# Fitting a nanobody to a bacterial polyhydroxyalkanoic acid synthase

A tryptophan in a loop is the most distinctive residue at this site on the target, a bacterial polyhydroxyalkanoic acid synthase. The site also takes in a helix and a second, short loop between strands. The binder is a 119-residue nanobody, numbered sequentially along its chain rather than by an antibody scheme. Every structure and binding effect described here is computed, not measured.

Target sequence: MSNKITVTVPHNLGVETARKRLAERIEALQREYVDKVAQSEVIWSGDVATVRVAALGQTATAQMTVLPELVRIEVQLPWLLAKLSGALQGFISHNANDVLRIGAKKS

Starting nanobody: QVQLQESGGGLVQAGGSLRLSCAASGYTISIYDVGWYRQAPGKEREFVAAIGDDGSTGYADSVKGRFTISRDNAKNTVYLQMNSLKPEDTAVYYCAAFRYYGLRVITYWGQGTQVTVSS

Predicted structure:
């Protein structure tokens, strides 16, 4: 059972554009899923976001690092939430690739 | 629909032991992950232990080495063996059954059983 998820997504948007798209997507996801069923906190420090989500009485943490040509997302899951790791990895990968792919800003 | 009923709580002196039971009805518990949570007065409900449908287990750091979760699928029951009890373990203990659909988790809660550990 995996307690860690790492997702790396290449992009050519530059740090400022990638950060903006990711911040906007995170806020949308919070409104759609997290704030309705769980507590969440997102804190940006420069180009690094720290995300905490409390669910099932446990806390998952993630660190999202925005670099000029890639974004690295590292998630640490407590035991009970590790049951969701496969579904969560797919969800993270899909959303990050969706907002960072070339041409996505026109869709 | 899963209905859960906890039993086995009570008053015990520090250092003592109790075994809690979580009996399920309606559906077989064997297909669910089952967890134990506790809530002390004035505090939020906190995770204690869980057992997966595959028998794997997980524990909160505060109870590791003292508590053991197990399941008996023939009796449709999950147990929490609590040893070396401390006054800090005083709480209402709840069992919960979890069913996962992608990222959605459906949780069924029991009504709770009181555990009181006197010093």
């Amino acid at each position: 059972m995996s307690n860690k998820i790492t997702v790396t997504v290449p992009h050519n948007l530059g740090v400022e554009t990638a950060r903006k798209r990711l911040a906007e997507r995170i806020e949308a996801l919070q409104r759609e899923y997290v704030d309705k069923v769980a507590q969440s906190e997102v804190i940006w420090s420069g180009d690094v976001a720290t995300v905490r989500v409390a669910a099932l009485g446990q806390t998952a943490t993630a660190q999202m690092t925005v670099l000029p040509e890639l974004v690295r997302i590292e998630v640490q899951l407590p035991w009970l939430l590790a049951k969701l790791s496969g579904a969560l990895q797919g969800f993270i990968s899909h959303n990050a690739n969706d907002v960072l792919r070339i041409g996505a800003k026109k869709s | 629909q899963v209905q859960l009923q906890e039993s086995g709580g009570g008053l015990v002196q520090a250092g003592g032991s109790l075994r809690l039971s979580c009996a399920a009805s309606g559906y077989t518990i064997s297909i669910y992950d089952v967890g134990w949570y506790r809530q002390a007065p004035g505090k939020e409900r906190e995770f204690v232990a869980a057992i997966g449908d595959d028998g794997s287990t997980g524990y909160a750091d505060s109870v590791k080495g003292r508590f053991t979760i197990s399941r008996d699928n023939a009796k449709n029951t999950v147990y929490l063996q609590m040893n070396s009890l401390k006054p800090e373990d005083t709480a209402v203990y709840y069992c919960a059954a979890f069913r996962y659909y992608g990222l959605r988790v459906i949780t069924y809660w029991g009504q709770g059983t009181q555990v009181t550990v006197s010093s």

## 1. Candidate S56L

Problem: Does S56L make the nanobody bind the target better?

Solution: No, predicted binding stays about the same. Serine and leucine at this CDR2 position both only graze target Trp79, while the binder's framework Phe47 loses its contact with target Leu80. The starting design remains the current lead.

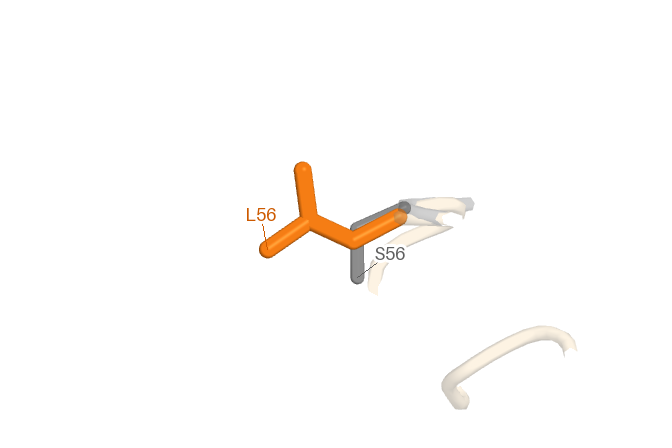
S56L with the old binder overlaid on the new pose, the old side chain gray and the new orange; target residues, blue in close-ups, are too distant to be drawn. In every panel, a dashed line is a polar contact in that particular model; the text goes by what most predictions agree on, which may be fewer bonds.

## 2. Candidate V105E

Problem: How does V105E change affinity for the target?

Solution: It is predicted to lower it. Val105 in CDR3 rests against target Leu56 and Leu84, and the glutamate variant cannot be placed reliably. A charge is probably unwelcome between these nonpolar side chains.

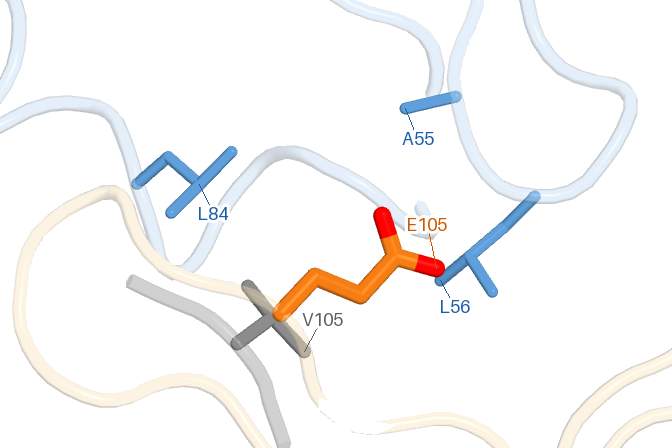
V105E beside target Ala55, Leu56 and Leu84.

## 3. Candidate G52K

Problem: What's the verdict on G52K?

Solution: Favourable: predicted binding improves. Gly52 in CDR2 hardly reaches target Trp79. Lysine hydrogen-bonds to that residue's backbone and lies against both it and target Leu80, suggesting that its long carbon chain and polar tip suit this loop. G52K joins the current lead.

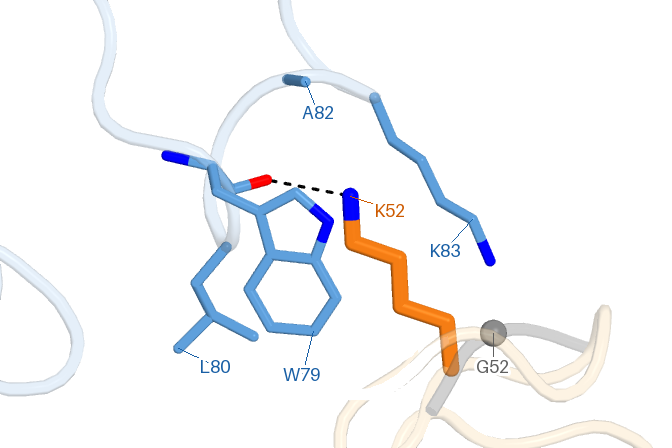
G52K with target Trp79, Leu80, Ala82 and Lys83.

## 4. Candidate G58M

Problem: Does G58M weaken or strengthen binding?

Solution: Neither; computed binding is steady. Methionine in CDR2 settles against target Trp79, which glycine only brushes. However, binder Phe47 and Lys52 both lose their packing against target Leu80, which may cancel the gain. Gly58 stays.

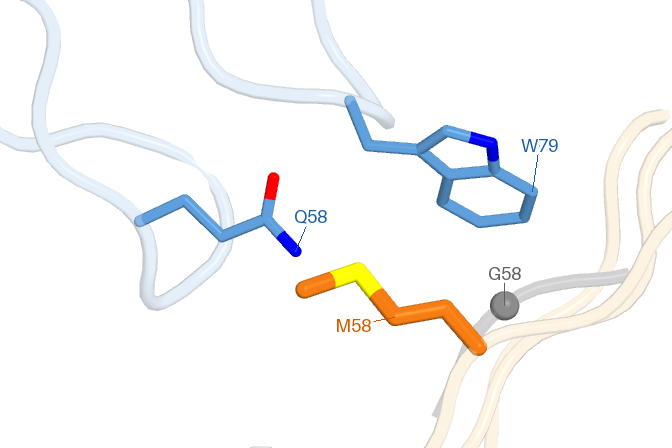
G58M near target Gln58 and Trp79.

## 5. Candidate Y100F

Problem: Is the Y100F variant a poorer binder than the current lead?

Solution: No, it is predicted to be a better one. Either ring at this CDR3 position lies against target Lys83 and Leu84. Tyrosine's hydrogen bond to the backbone of target Leu80 disappears, as does binder Lys52's packing on that leucine, so the contacts do not explain the gain. Perhaps burying the hydroxyl costs more than its bond repays. Y100F is carried forward.

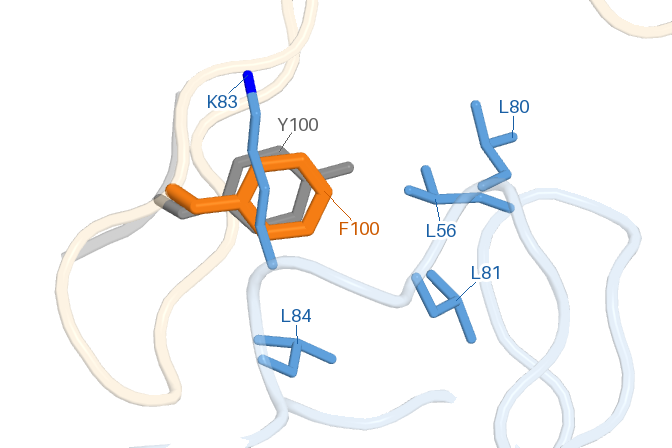
Y100F among target Leu56, Leu80, Leu81, Lys83 and Leu84.

## 6. Candidate A50D

Problem: Does A50D improve binding to the target?

Solution: No, predicted binding is far worse. Ala50 in CDR2 sits against target Trp79, and the variant has no dependable bound arrangement. Aspartate would probably have to shed water beside the indole ring with little in return.

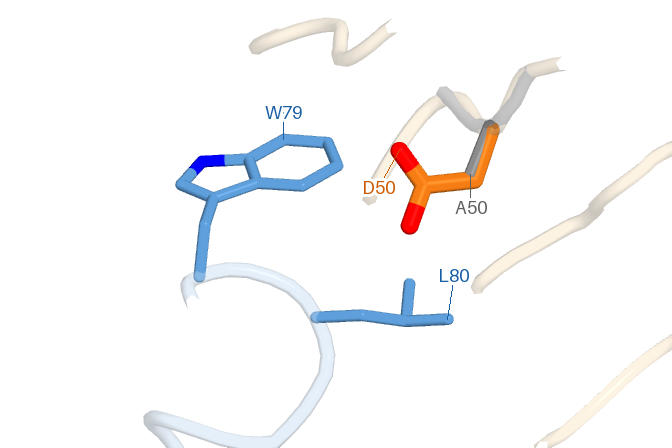
A50D overlaid on the earlier design's pose, with target Trp79 and Leu80.

## 7. Candidate K52F/R104P

Problem: How does K52F/R104P affect affinity?

Solution: It is expected to lower it sharply. In the current lead, Lys52 bonds to the backbone of target Trp79, and Arg104 in CDR3 skims target Lys36. The variant's placement is uncertain. Phenylalanine cannot supply that hydrogen bond and proline may distort CDR3, but their effects cannot be separated here.

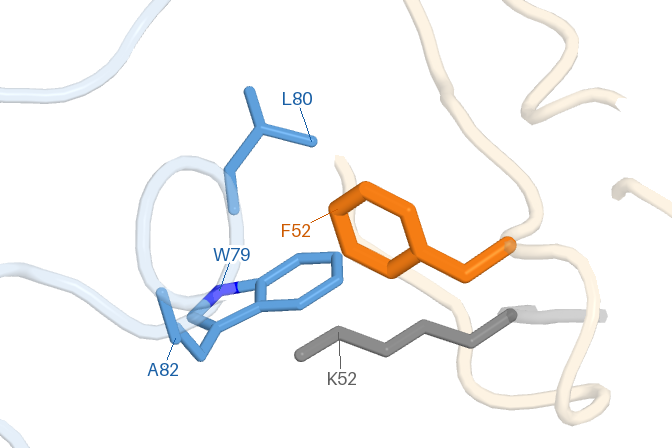
K52F with target Trp79, Leu80 and Ala82.

## 8. Candidate L103V

Problem: What's the verdict on L103V?

Solution: Neutral, with modelled binding about the same. Like leucine, valine at this CDR3 position meets Ala87, Leu88 and Phe91 on the target helix, and binder Val105 gains contact with target Leu84. A smaller aliphatic side chain seems sufficient but no better, and Leu103 stays.

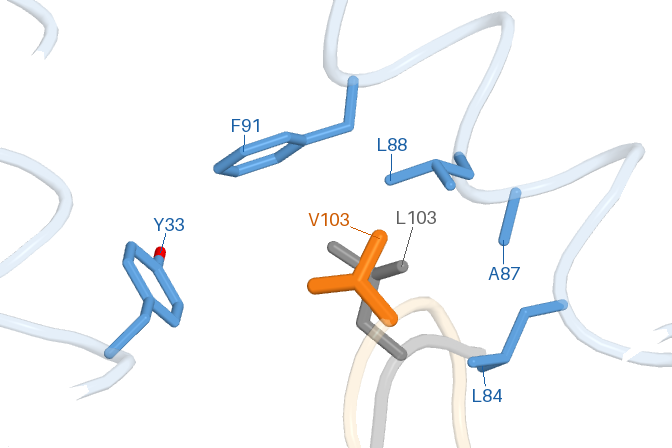
L103V with target Tyr33, Leu84, Ala87, Leu88 and Phe91.

## 9. Candidate I31L

Problem: Does I31L weaken or strengthen binding?

Solution: Neither; the prediction holds steady. Neither side chain at this CDR1 position keeps a lasting contact with the target, which probably explains the indifference. Ile31 is retained.

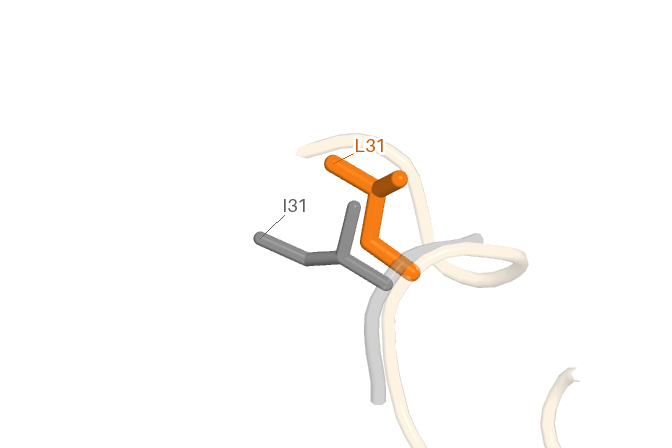
I31L, with no target residue near enough to draw.

## 10. Candidate F100V/T107I

Problem: Is F100V/T107I a poorer binder than the current lead?

Solution: Yes, it is predicted to be poorer. In CDR3, Val100 still meets target Lys83 and Leu84, and Ile107 presses on target Leu56, which threonine only grazes. Losing the large ring may outweigh that added contact, although neither substitution is tested alone.

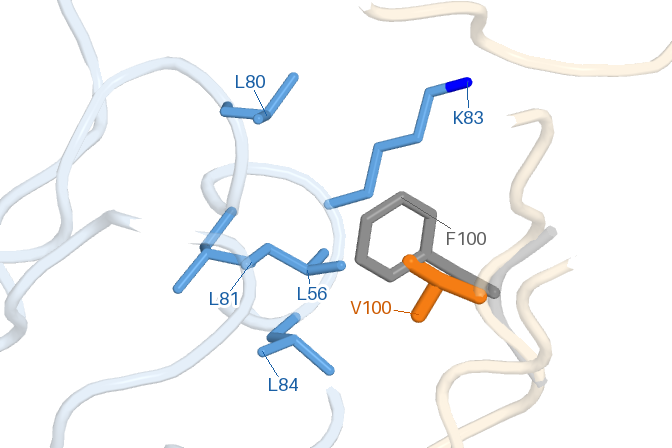
F100V among target Leu56, Leu80, Leu81, Lys83 and Leu84.

## 11. Candidate F98L

Problem: Does F98L make the nanobody bind better?

Solution: No, computed binding stays about level. Leucine preserves this CDR3 position's contacts with target Leu56 and Leu80, so an aromatic ring seems unnecessary. Binder Val105 and Thr107 gain packing against target Leu84 and Leu56, respectively, without a net benefit. The current lead is unchanged.

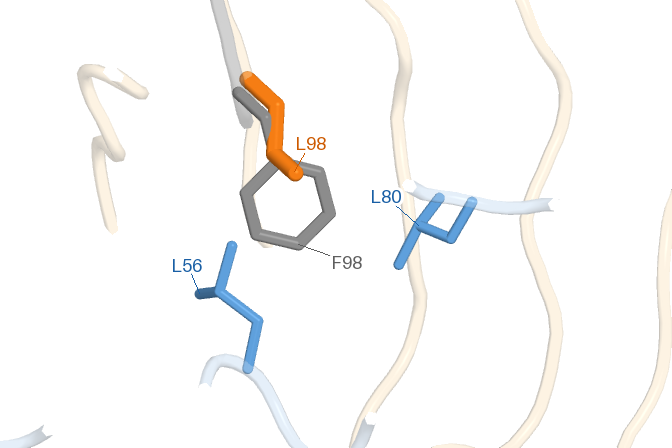
F98L beside target Leu56 and Leu80.

## 12. Candidate K52S

Problem: How does K52S change affinity?

Solution: It lowers predicted affinity. Serine still touches target Trp79, but gives up lysine's hydrogen bond to that backbone and bonds to target Lys83 instead. The exchange suggests that reaching the loop's backbone matters more than simply having a hydrogen bond.

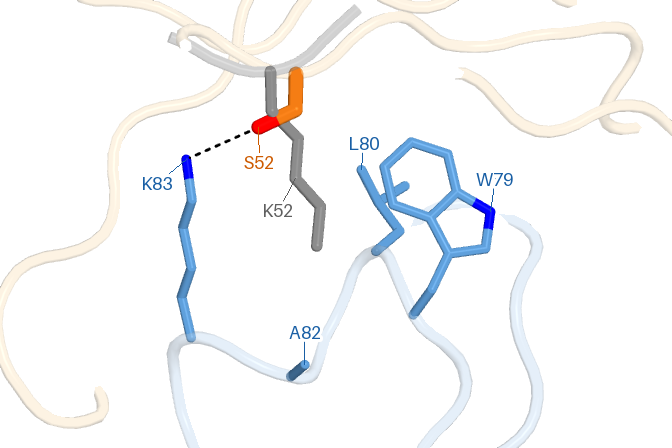
K52S with target Trp79, Leu80, Ala82 and Lys83.

## 13. Candidate T57W

Problem: What's the verdict on T57W?

Solution: Neutral: predicted binding is essentially unchanged. Despite its bulk, tryptophan at this CDR2 position makes only the glancing contact with target Trp79 that threonine does. The substitution is not kept.

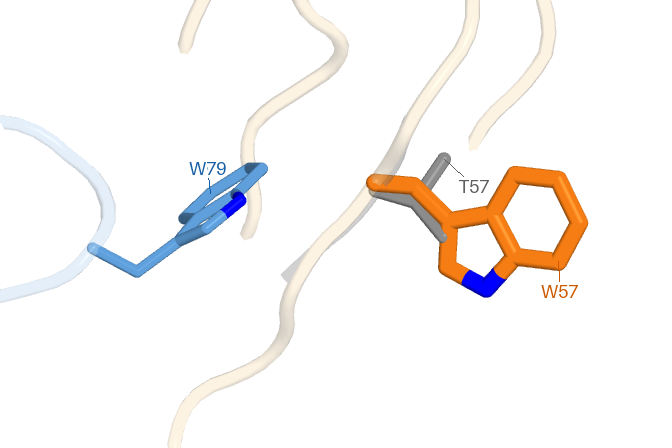
T57W near target Trp79.

## 14. Candidate A50V/K52L

Problem: Does A50V/K52L weaken or strengthen binding?

Solution: It greatly weakens modelled binding. Binder position 50 shifts its contact from target Trp79 to Leu80, while binder Leu52 stays against Trp79 without lysine's backbone hydrogen bond. The missing bond fits the K52S result, but crowding by valine may also contribute.

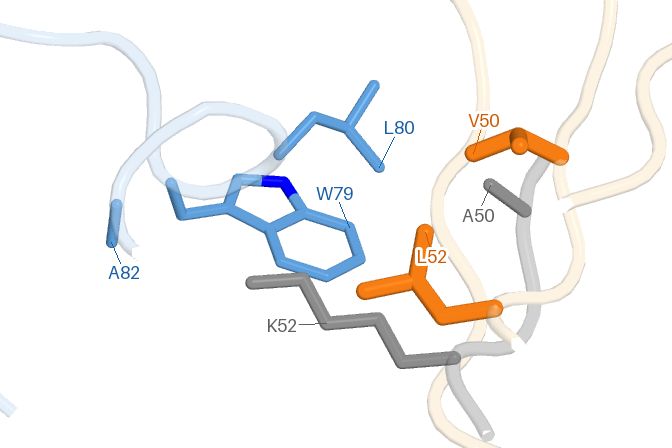
A50V/K52L with target Trp79, Leu80 and Ala82.

## 15. Candidate L103F/R104Q

Problem: Is L103F/R104Q a poorer binder than the current lead?

Solution: Yes, it is computed to be poorer. Binder Phe103 meets target Ala87, Leu88 and Phe91 just as leucine does, while glutamine loses arginine's faint contact with target Lys36. The ring may fit the helix less well, or the arginine may matter; the contacts do not settle it.

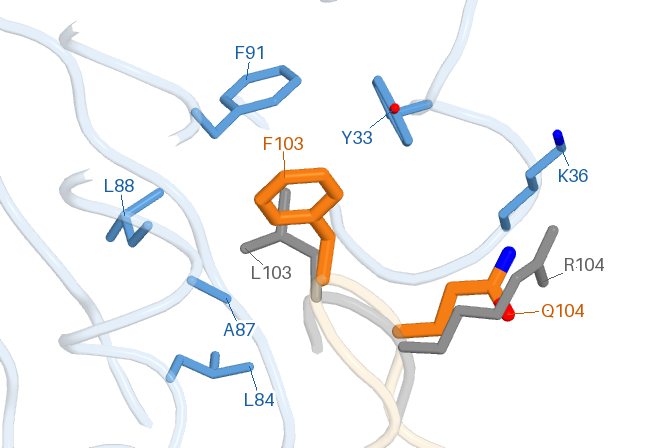
L103F/R104Q with target Tyr33, Lys36, Leu84, Ala87, Leu88 and Phe91.

## 16. Candidate D33L

Problem: Does D33L give better binding?

Solution: No, the variant is predicted to bind worse. Asp33 in CDR1 forms a salt bridge with target Lys83. Leucine trades it for nonpolar contact with target Leu80, apparently too little to replace the paired charges.

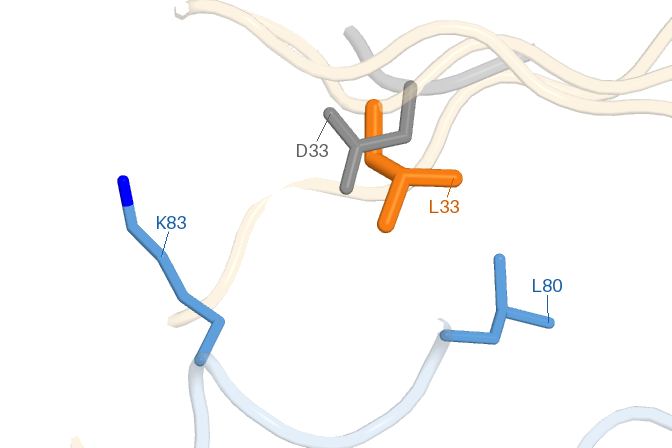
D33L beside target Leu80 and Lys83.

## 17. Candidate T57V

Problem: How does T57V affect affinity?

Solution: It is expected to leave it about unchanged. Valine resembles threonine in shape and likewise only skims target Trp79. Together with T57W, this suggests that the side chain here contributes little. The binder keeps Thr57.

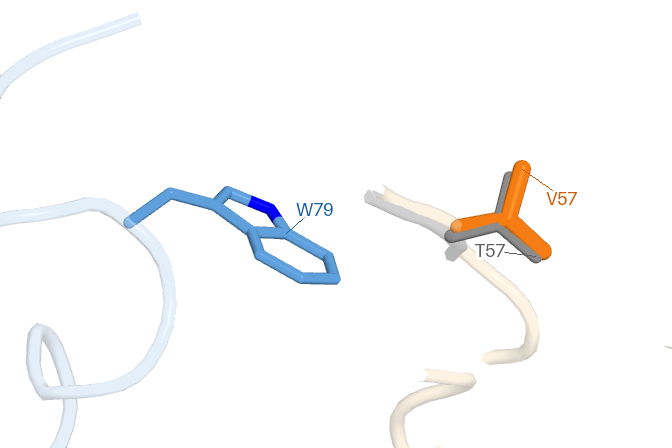
T57V near target Trp79.

## 18. Candidate F98I/V105I

Problem: What's the verdict on F98I/V105I?

Solution: Favourable: computed binding improves. Binder Ile98 keeps contact with target Leu56 but lets go of Leu80. Binder Ile105 nestles against target Leu56 and Leu84, which valine only brushes in the current lead. Its extra carbon may fill that space better, though the gain belongs to the pair. Both substitutions are carried forward.

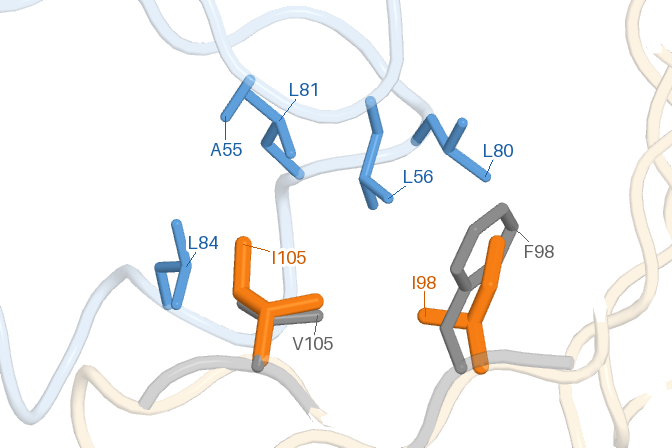
F98I/V105I with target Ala55, Leu56, Leu80, Leu81 and Leu84.

## 19. Candidate S56L/F100L

Problem: Does S56L/F100L weaken or strengthen binding?

Solution: It weakens predicted binding by a wide margin. Binder position 56 still hardly reaches target Trp79. Binder Leu100 keeps phenylalanine's contacts with target Leu81, Lys83 and Leu84 but loses target Leu56. Since S56L alone is neutral in the starting design, losing the ring is the likelier cause.

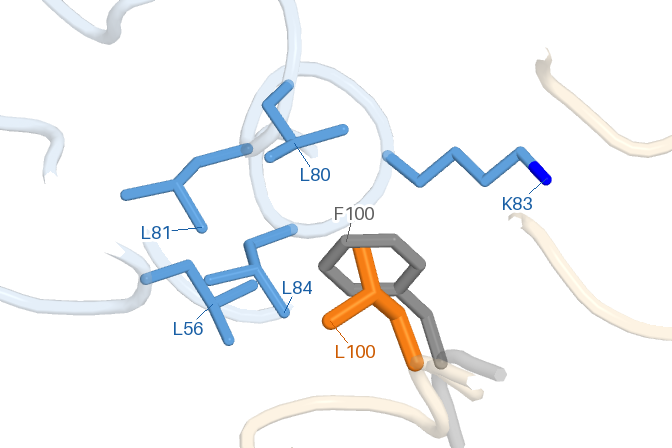
F100L among target Leu56, Leu80, Leu81, Lys83 and Leu84.

## What this target wants from a binder

The best design overall is candidate 18, carrying G52K/F98I/Y100F/V105I. It is predicted to bind far better than the start, and its interface is modelled with confidence.

Final nanobody: QVQLQESGGGLVQAGGSLRLSCAASGYTISIYDVGWYRQAPGKEREFVAAIKDDGSTGYADSVKGRFTISRDNAKNTVYLQMNSLKPEDTAVYYCAAIRFYGLRIITYWGQGTQVTVSS

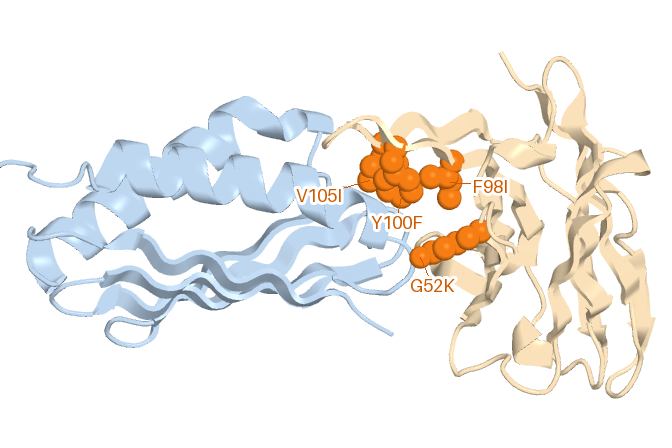
The whole final complex, with the target pale blue, the binder pale orange and side chains that differ from the start as orange spheres.

The predictions favour a nonpolar CDR3 face against the target's leucines. Binder Phe100 spans target Leu56, Leu81, Lys83 and Leu84, and does better than tyrosine. Isoleucines at binder positions 98 and 105 are favoured together around target Leu56, where the binder's framework Tyr37 adds packing and a hydrogen bond to the backbone. At binder position 103, either leucine or valine suits the target helix.

Around target Trp79, they favour a small Ala50 and a long Lys52 that can bond to the loop's backbone, with binder Phe47 resting on target Leu80. Target Lys83 calls for an acidic partner at binder position 33, and in the final model it also forms a salt bridge with binder Asp53.

The predictions argue against acidic residues at binder positions 50 and 105, and against giving up the polar contacts of Asp33 or Lys52. Smaller aliphatic residues at position 100 also look unfavourable, though that evidence comes from paired substitutions. The single substitutions tried at binder positions 31, 56, 57 and 58 make little predicted difference.